Designing a minibinder for Penaeus Lectin D

The target is Lectin D from Penaeus, possibly a single domain of the protein.

Target sequence: MALSLLLFVLGASTFATVDAACDLPFKVIGGRCFLVENFAKGAWADTNHWCGYYGATLAKLDDASVFAALVQEIKDSGISETFFWIGASDSAAEGNWVWLDGTPVAMGTPFWSLTGSSCTVQEPKGGTGQNCAALHPKRSYYFDDIGCTTQAGAICEKI

Starting binder sequence: GLEETMEAKIKIYKKVEEVAKNATEEELVEKLVEIFNEYKKYFDDPEDVLRGMLDFAELINPEVVKDSKARMFKRLIERVKSQ

Folding the sequences together gives this model.
């Protein structure tokens, strides 16, 4: 009885339906479909446009475990260090950070970097000139606000 | 501009998908160099392009690429730099 039930539960955990499948060239990362793009670099709006070529948008990194899995994938892939755009901006209302779908961006840890020698300066701290969010290669790919015309790679996500 | 670069990137993905499905390691290295040379004018950093192509080839044919990836990347770099 107990051994048969244990094998059934373990068998369920190996079903393909537990893992999301992704259309190529997207890869399953943290159970969602992402494409880490560094072939061509562009401004925030341009890279979002090109995510649209794949039927995707710049990523909505609203789950800490998914974000951690994505960062680990970037580090494991050996990709050259660069900023990667994500789908967050405060261009419509300064200081009001929203994803492309209009939902609010979670502020503070674990997503946004802390800076300064005592780790007391909480990002985002930029003014009207730094209205787009990117993964910062020198800050363990935590979020940072930078100027939207910065030439960066992109994280595309397909639902 | 960016439009041309992204169009080139989509074409690269389609070609790599075609060549990686049934290639041996040696065939894949040769075919990736050919694809790189066809599209290299659209990109600034050869290493990023070659790594991206090889990462995608691994997704298509892990049996050929997974355990040989570092060796294959070294060969790709060597061939491209010798041109």
């Amino acid at each position: 009885m107990a051994l048969s039930l244990l094998l059934f539960v373990l068998g369920a955990s190996t079903f393909a339906t537990v893992d999301a499948a992704c259309d190529l060239p997207f890869k399953v990362i943290g159970g969602r479909c992402f494409l880490v793009e560094n072939f061509a670099k562009g401004a925030w709006a341009d890279t979002n446009h090109w995510c649209g070529y794949y039927g995707a948008t710049l990523a909505k990194l609203d789950d800490a475990s998914v974000f951690a899995a994505l960062v680990q994938e970037i580090k494991d892939s050996g990709i050259s260090e660069t900023f990667f755009w994500i789908g967050a901006s405060d261009s419509a209302a300064e200081g009001n950070w929203v994803w492309l779908d209009g939902t609010p961006v979670a502020m503070g840890t674990p997503f946004w970097s802390l800076t300064g020698s005592s780790c007391t300066v909480q990002e985002p701290k930029g003014g009207t000139g730094q209205n787009c969010a990117a993964l910062h290669p020198k800050r363990s790919y935590y979020f940072d606000d930078i100027g939207c015309t910065t030439q960066a790679g992109a994280i595309c996500e397909k639902i | 501009g960016l439009e041309e670069t992204m169009e080139a990137k989509i074409k690269i993905y389609k070609k790599v998908e075609e060549v990686a499905k049934n290639a041996t390691e040696e065939e894949l290295v040769e075919k990736l160099v050919e694809i790189f040379n066809e599209y290299k004018k659209y990109f600034d950093d050869p290493e990023d392009v070659l790594r991206g192509m090889l990462d995608f080839a691994e997704l298509i044919n892990p049996e050929v690429v997974k355990d040989s990836k570092a060796r294959m990347f070294k060969r790709l770099i060597e061939r491209v730099k010798s041109q």

All structures and binding effects described here are computed predictions, and none is an experimental measurement.

1. What does Phe56Gln do in the binder's third helix? Prediction: The variant is a poorer predicted binder, so the starting sequence remains the working design. Phe56 rests against the target's Leu24 and Pro25, a nonpolar stretch of loop. With glutamine, the complex cannot be modelled reliably, so its new contacts are unknown. A polar amide is plausibly a weak substitute for a ring on this surface.

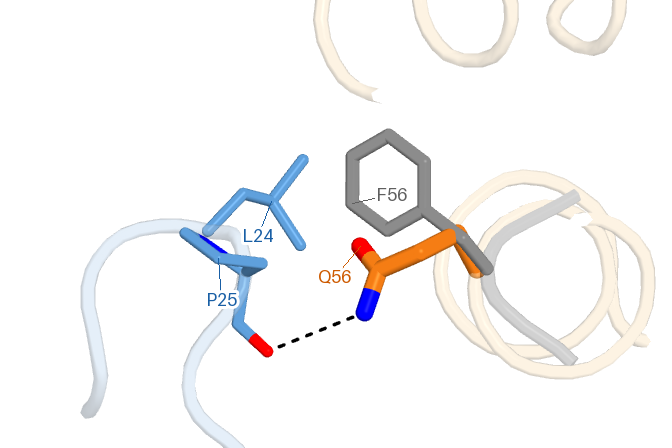
Phe56Gln near the target's Leu24 and Pro25, with the old side chain in gray, the new one in orange and target residues in blue. Each close-up shows one of several predicted models, with close polar atoms joined by dashes; a bond that most other predictions lack is treated as absent in the text.

2. How does Phe56Ile fare at the same position? Prediction: This too is a poorer predicted binder, and Phe56 stays. Again the binder's placement is uncertain. Isoleucine is hydrophobic, so nonpolar character alone seems insufficient. Together, the two variants suggest that the target's Leu24 and Pro25 suit the size and flat face of an aromatic ring.

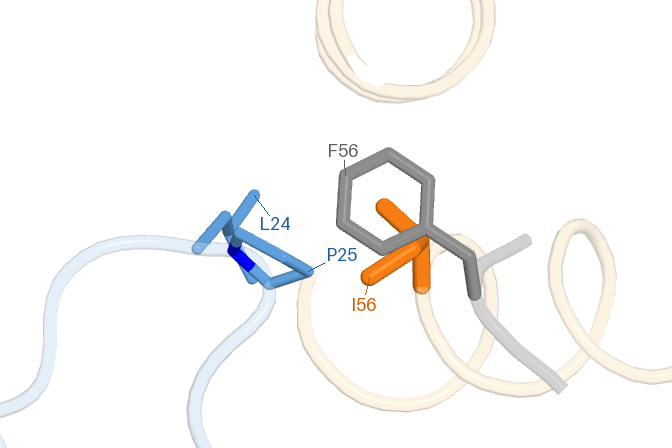
Phe56Ile with the target's Leu24 and Pro25.

3. What follows from Thr5Ile in the first helix? Prediction: The result is a better predicted binder, which becomes the working design. Both threonine and isoleucine only graze the target's Ala40, while elsewhere the binder's Asp48 gains contact with the target's Asn38. The local contacts do not explain the gain, though isoleucine is more hydrophobic and generally more comfortable in a helix.

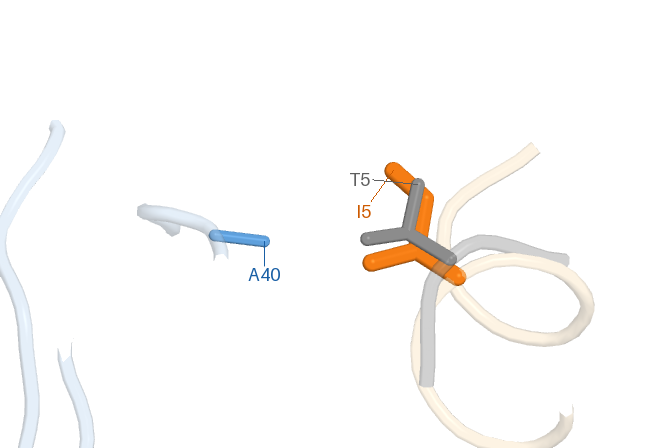
Thr5Ile beside the target's Ala40.

4. What is the effect of Ile60Leu in the third helix? Prediction: It makes a poorer predicted binder and is set aside. Ile60 lies against the target's Leu24, whereas the leucine variant has no dependable modelled position on the target. The two side chains are isomers, so shape is the likely issue: isoleucine branches right next to the backbone, and leucine one carbon farther out.

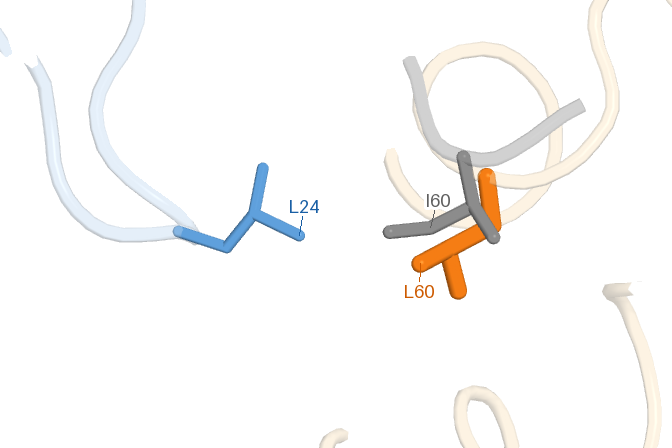
Ile60Leu with the target's Leu24.

5. Does Ile77Val, in the fifth helix, alter the picture? Prediction: The variant is about as good a predicted binder as the working design, which keeps Ile77. Neither side chain makes a lasting contact with the target. The binder's Ile10 loses its contact with the target's Tyr53, at no apparent cost. Removing a carbon at this position away from the interface seems to be tolerated.

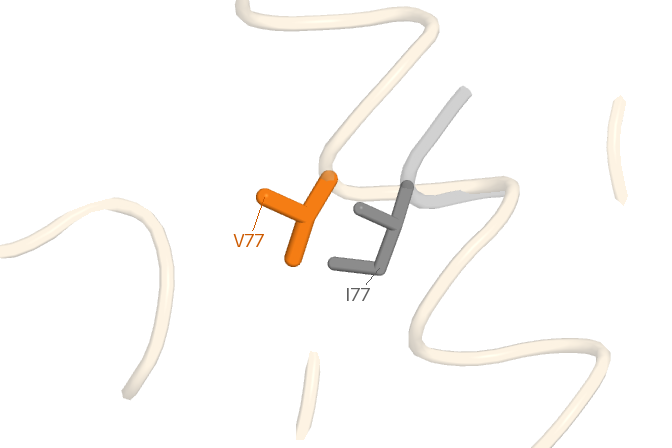
Ile77Val, with no target residue close enough to be drawn.

6. What happens with Asp45Ser in the loop before the third helix? Prediction: It is neither a better nor a poorer predicted binder, and Asp45 is retained. Neither aspartate nor serine engages the target consistently, which probably explains why losing the charge matters little. A contact appears between the binder's Leu59 and the target's Lys27, without changing the outcome.

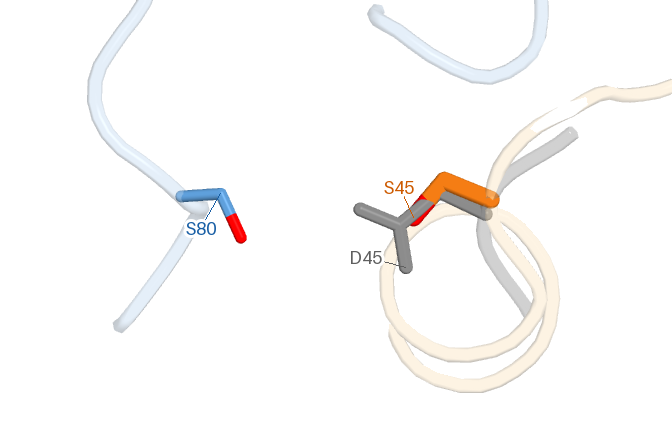
Asp45Ser with the target's Ser80.

7. And Asp48Ser, in the third helix itself? Prediction: Here the variant is a poorer predicted binder, so Asp48 stays. The aspartate forms a salt bridge with the target's Lys41, hydrogen bonds to its Ser80 and sits against its Asn38. Serine keeps only the Asn38 contact, presumably because it is short and uncharged. The substitution tolerated at position 45 is costly where the carboxylate has partners.

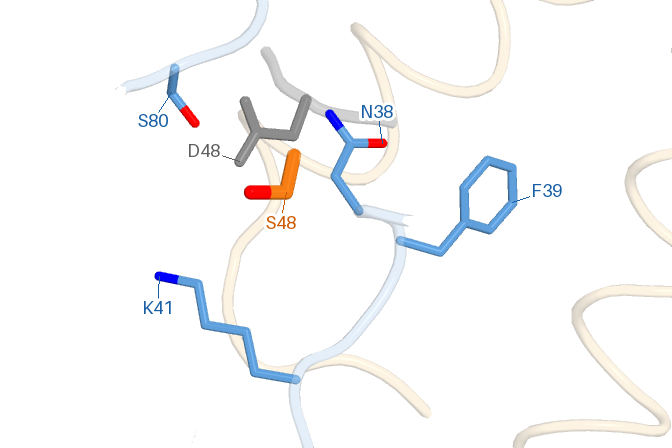
Asp48Ser among the target's Asn38, Phe39, Lys41 and Ser80.

8. Where does Met6Ala in the first helix lead? Prediction: It gives a far better predicted binder and joins Thr5Ile in the working design. Met6 spreads across Trp50, Tyr53 and Tyr54 on a target helix, while alanine touches only Tyr53. However, other binder residues now engage: Ile5 packs against the target's Trp50, Leu2 makes a backbone hydrogen bond to that tryptophan, and Glu17 reaches the target's Leu24. The likely reading is that methionine holds the two helices apart, and a small side chain lets its neighbors settle in.

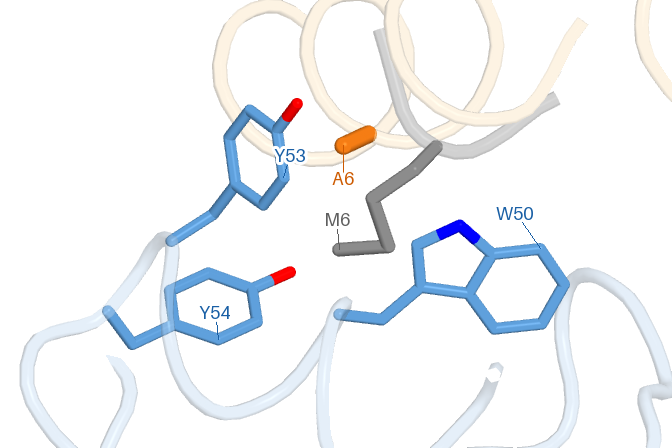
Met6Ala facing the target's Trp50, Tyr53 and Tyr54.

9. How does the first helix take Ile5Tyr? Prediction: A far poorer predicted binder results, and Ile5 is kept. Tyrosine contacts the target's Trp50 just as isoleucine does, but the distant contact between the binder's Leu59 and the target's Lys27 disappears. The bulky ring may shift how the binder sits, although the contacts alone do not account for so large a drop.

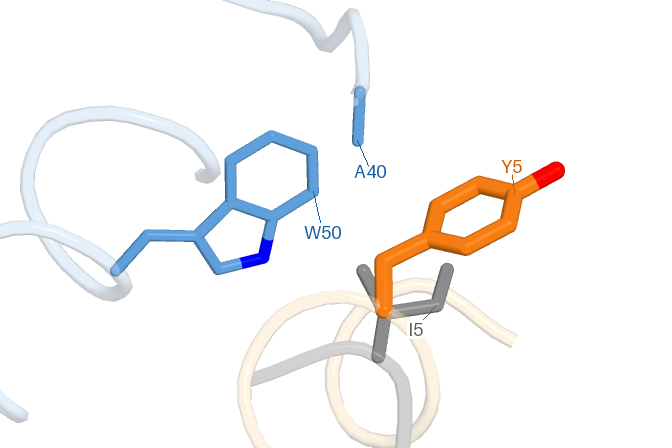
Ile5Tyr with the target's Ala40 and Trp50.

10. What does Lys9Ile do, a turn farther along that helix? Prediction: This variant is a much poorer predicted binder and is dropped. Lys9 lies against the target's Glu37 and Phe39 and forms a salt bridge with Glu37. Isoleucine touches both but cannot pair with the charge, and the binder's Asp48 also loses contact with the target's Asn38. Lysine probably fits because it offers a hydrocarbon stem to the ring and a positive tip to the carboxylate.

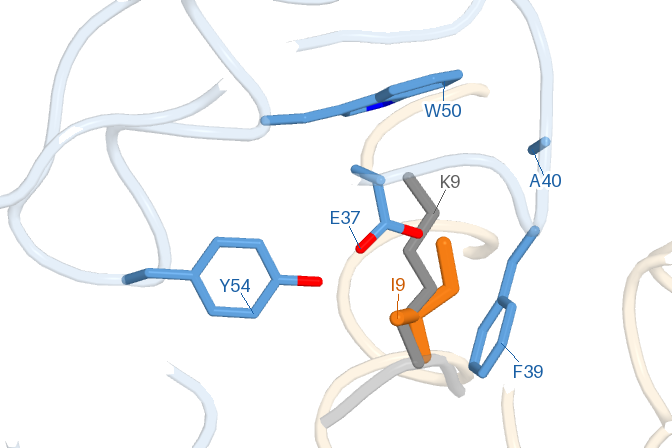
Lys9Ile near the target's Glu37, Phe39 and Trp50.

11. What comes of Ile5Met? Prediction: The working design keeps Ile5, because the variant is a far poorer predicted binder. Methionine still meets the target's Trp50, but the backbone hydrogen bond from the binder's Leu2 to Trp50 is lost, as is the contact of its Asp48 with the target's Asn38. Since tyrosine also fares badly, merely touching the tryptophan seems inadequate. Isoleucine's compact, branched shape may seat the helix better than a longer side chain does.

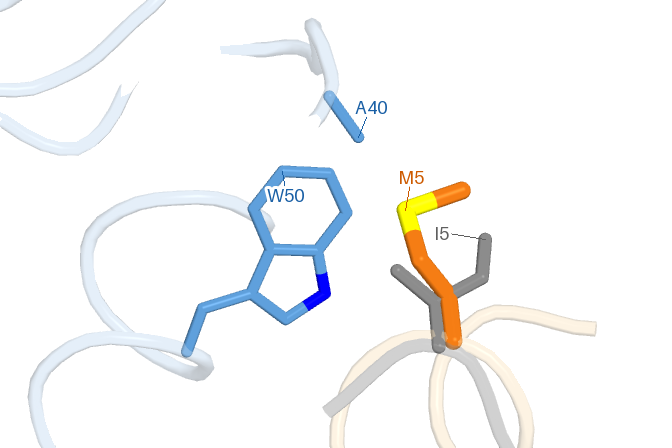
Ile5Met with the target's Ala40 and Trp50.

12. How does Ile60Val compare with the working design? Prediction: It is an essentially equivalent predicted binder, and Ile60 remains. Valine only brushes the target's Leu24, where isoleucine packs against it, so full contact here appears dispensable. Valine shares isoleucine's branch next to the backbone and leucine does not, which may explain why the smaller residue is tolerated while the isomer is not.

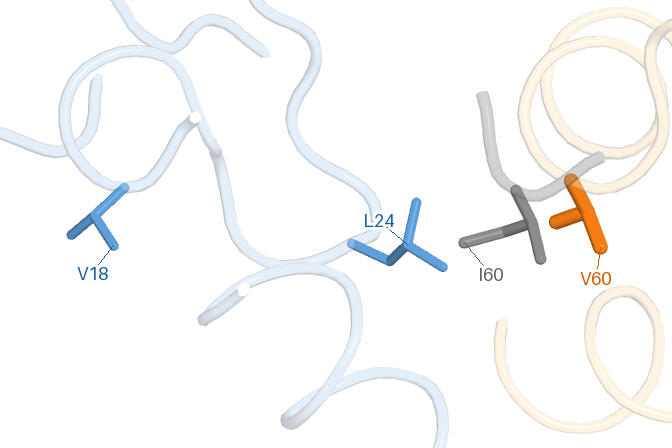
Ile60Val with the target's Val18 and Leu24.

13. What is the result of Ala6Tyr in the first helix? Prediction: The change yields a far poorer predicted binder, leaving Ala6 in place. Alanine tucks against the target's Tyr53, but with tyrosine no trustworthy arrangement of the complex emerges. Crowding is a reasonable inference, since both methionine and tyrosine do much worse than alanine at this position. An aromatic patch on the target need not have room for another ring.

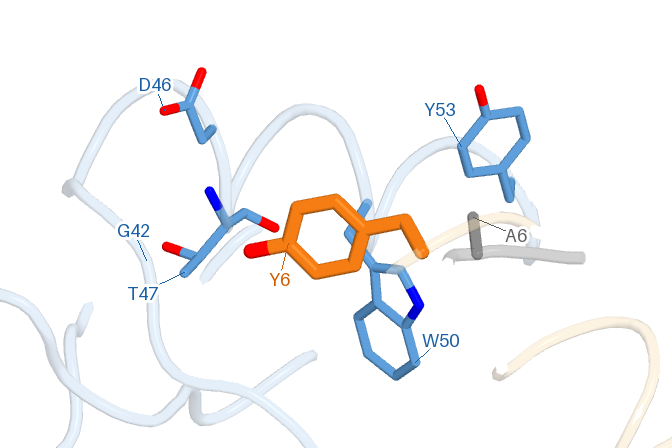
Ala6Tyr near the target's Asp46, Trp50 and Tyr53.

14. What about Leu59Val in the third helix? Prediction: This is a much poorer predicted binder, and it is not carried forward. Leu59 contacts the target's Leu24 and Lys27, while the shorter valine has no steady partner. The rest of the interface also shifts. The binder's Tyr13 leaves the target's Tyr54, its Asp48 trades the target's Asn38 for Phe39, and its Arg51 loses a hydrogen bond to the backbone of the target's Gly78. The binder's Lys9 gains contact with the target's Ala40 and a hydrogen bond to the Phe39 backbone, evidently without compensating. Leucine's reach may anchor this end of the helix.

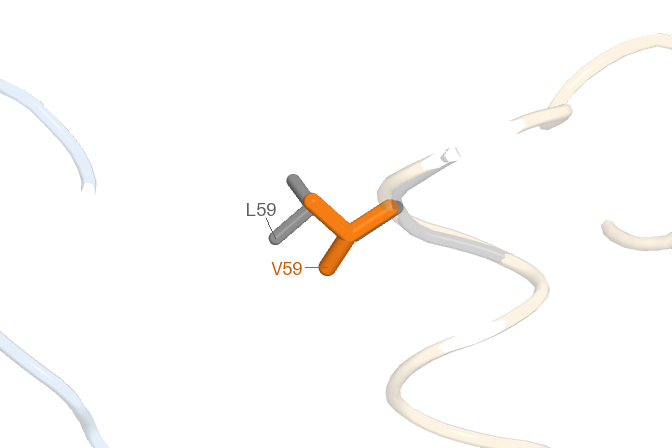
Leu59Val, with the old binder laid onto the new pose and no target residue close enough to be drawn.

15. How does Leu59Gln fare? Prediction: It is a poorer predicted binder than the working design, so Leu59 stays. Glutamine keeps the contact with the target's Leu24 but not with its Lys27. The binder's Arg51 moves toward the target's Ser80, giving up both its packing and its backbone hydrogen bond at Gly78. The loss is milder than with valine, suggesting that length preserves part of leucine's role, while a nonpolar tip suits the site better than an amide.

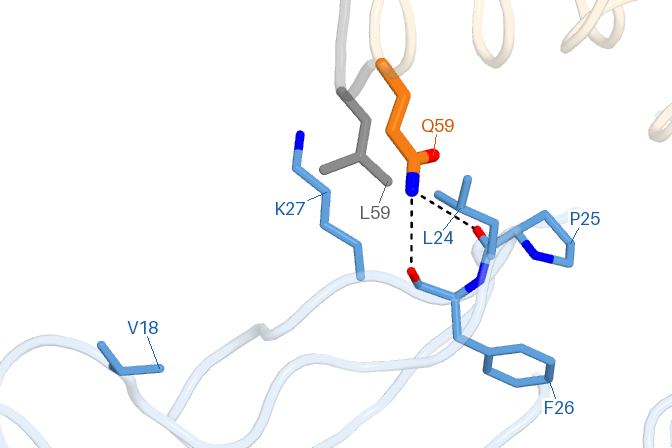
Leu59Gln near the target's Leu24, Pro25, Phe26 and Lys27.

16. What does Ile5Glu do in the first helix? Prediction: The variant is a far poorer predicted binder and is discarded. Isoleucine packs against the target's Trp50, whereas glutamate only skims Trp50 and Ala40. The binder's Leu2 loses its backbone hydrogen bond to Trp50, and its Tyr13 loses a hydrogen bond to the target's Glu37, though its Asp48 picks up the target's Phe39. A long, charged side chain seems ill suited to a spot that favors compact nonpolar packing.

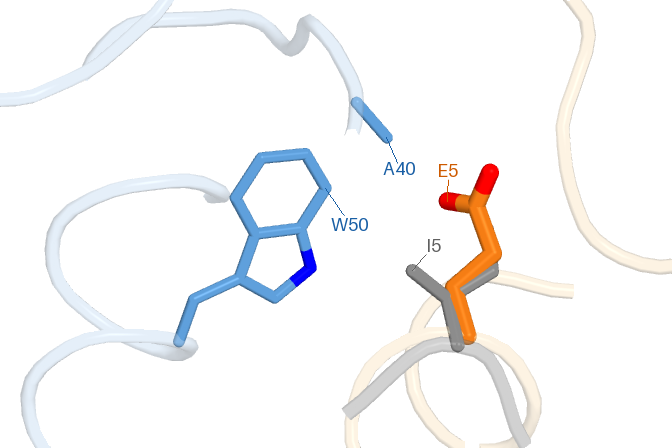
Ile5Glu with the target's Ala40 and Trp50.

17. What is the effect of Asp48Gln in the third helix? Prediction: It produces a much poorer predicted binder, and Asp48 is retained. In the working design, the aspartate hydrogen bonds to the target's Asn38 and Ser80 and forms a salt bridge with its Lys41. Glutamine lies against Asn38 and Phe39 but makes none of those polar links, and the binder's Leu2 again loses its backbone hydrogen bond to the target's Trp50. Serine and glutamine both remove the negative charge, which points to the carboxylate as the important feature.

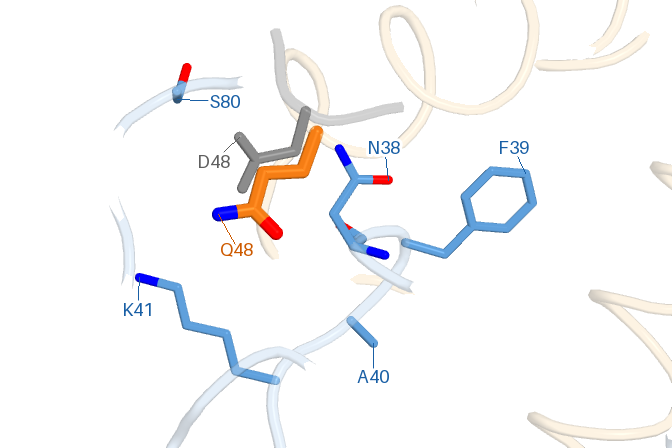
Asp48Gln among the target's Asn38, Phe39, Lys41 and Ser80.

18. What happens with Asp55Asn, also in the third helix? Prediction: The variant is a far better predicted binder and becomes the working design. Asp55 makes only glancing contact with the target's Ser77 and Ile79. Asparagine settles against Ser77 and hydrogen bonds to its backbone. The two side chains are nearly the same size, but an amide can donate a hydrogen bond to a backbone carbonyl, whereas a charged carboxylate cannot. That difference is a likely source of the gain.

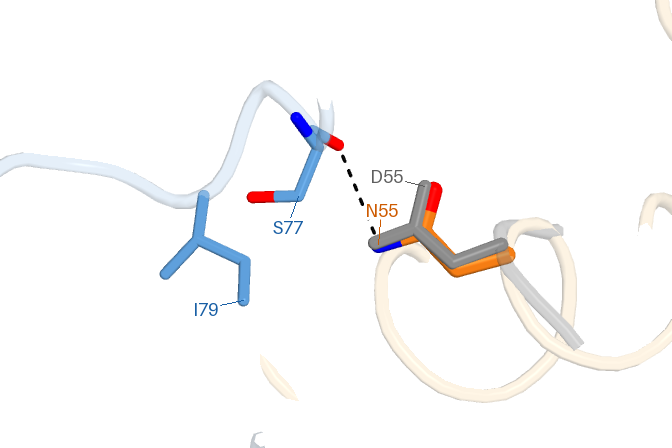
Asp55Asn beside the target's Ser77 and Ile79.

The best design overall carries Thr5Ile + Met6Ala + Asp55Asn. It is a far better predicted binder than the starting sequence, and its interface is modelled with confidence.

Final binder sequence: GLEEIAEAKIKIYKKVEEVAKNATEEELVEKLVEIFNEYKKYFDDPEDVLRGMLNFAELINPEVVKDSKARMFKRLIERVKSQ

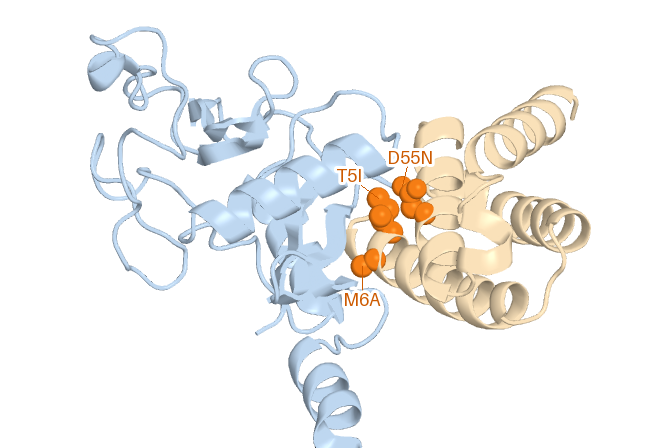
The whole final complex, with the target in pale blue, the binder in pale orange and the side chains that differ from the start as orange spheres.

Against this target, the predictions favor an interface carried mainly by the binder's first and third helices. On the first, they favor compact, branched Ile5 against the target's Trp50, small Ala6 against its Tyr53, and positive Lys9 between its Glu37 and Phe39. The binder's Leu2, Ile10, Ile12, Tyr13 and loop residue Phe43 add packing on the target's aromatic side chains, though their own preferences are untested.

On the third helix, the predictions favor negative Asp48 opposite the target's Lys41 and neutral Asn55 at the backbone of its Ser77, with the binder's Arg51 hydrogen bonding to the backbone of the target's Gly78. The target's Leu24, flanked by Pro25 and Lys27, is best met by aromatic Phe56, leucine at binder position 59, and isoleucine or valine at position 60.

The predictions disfavor bulk at binder position 6, long or charged side chains at 5, loss of charge at 9 or 48, a carboxylate at 55, loss of the ring at 56, a shorter or polar residue at 59, and leucine at 60.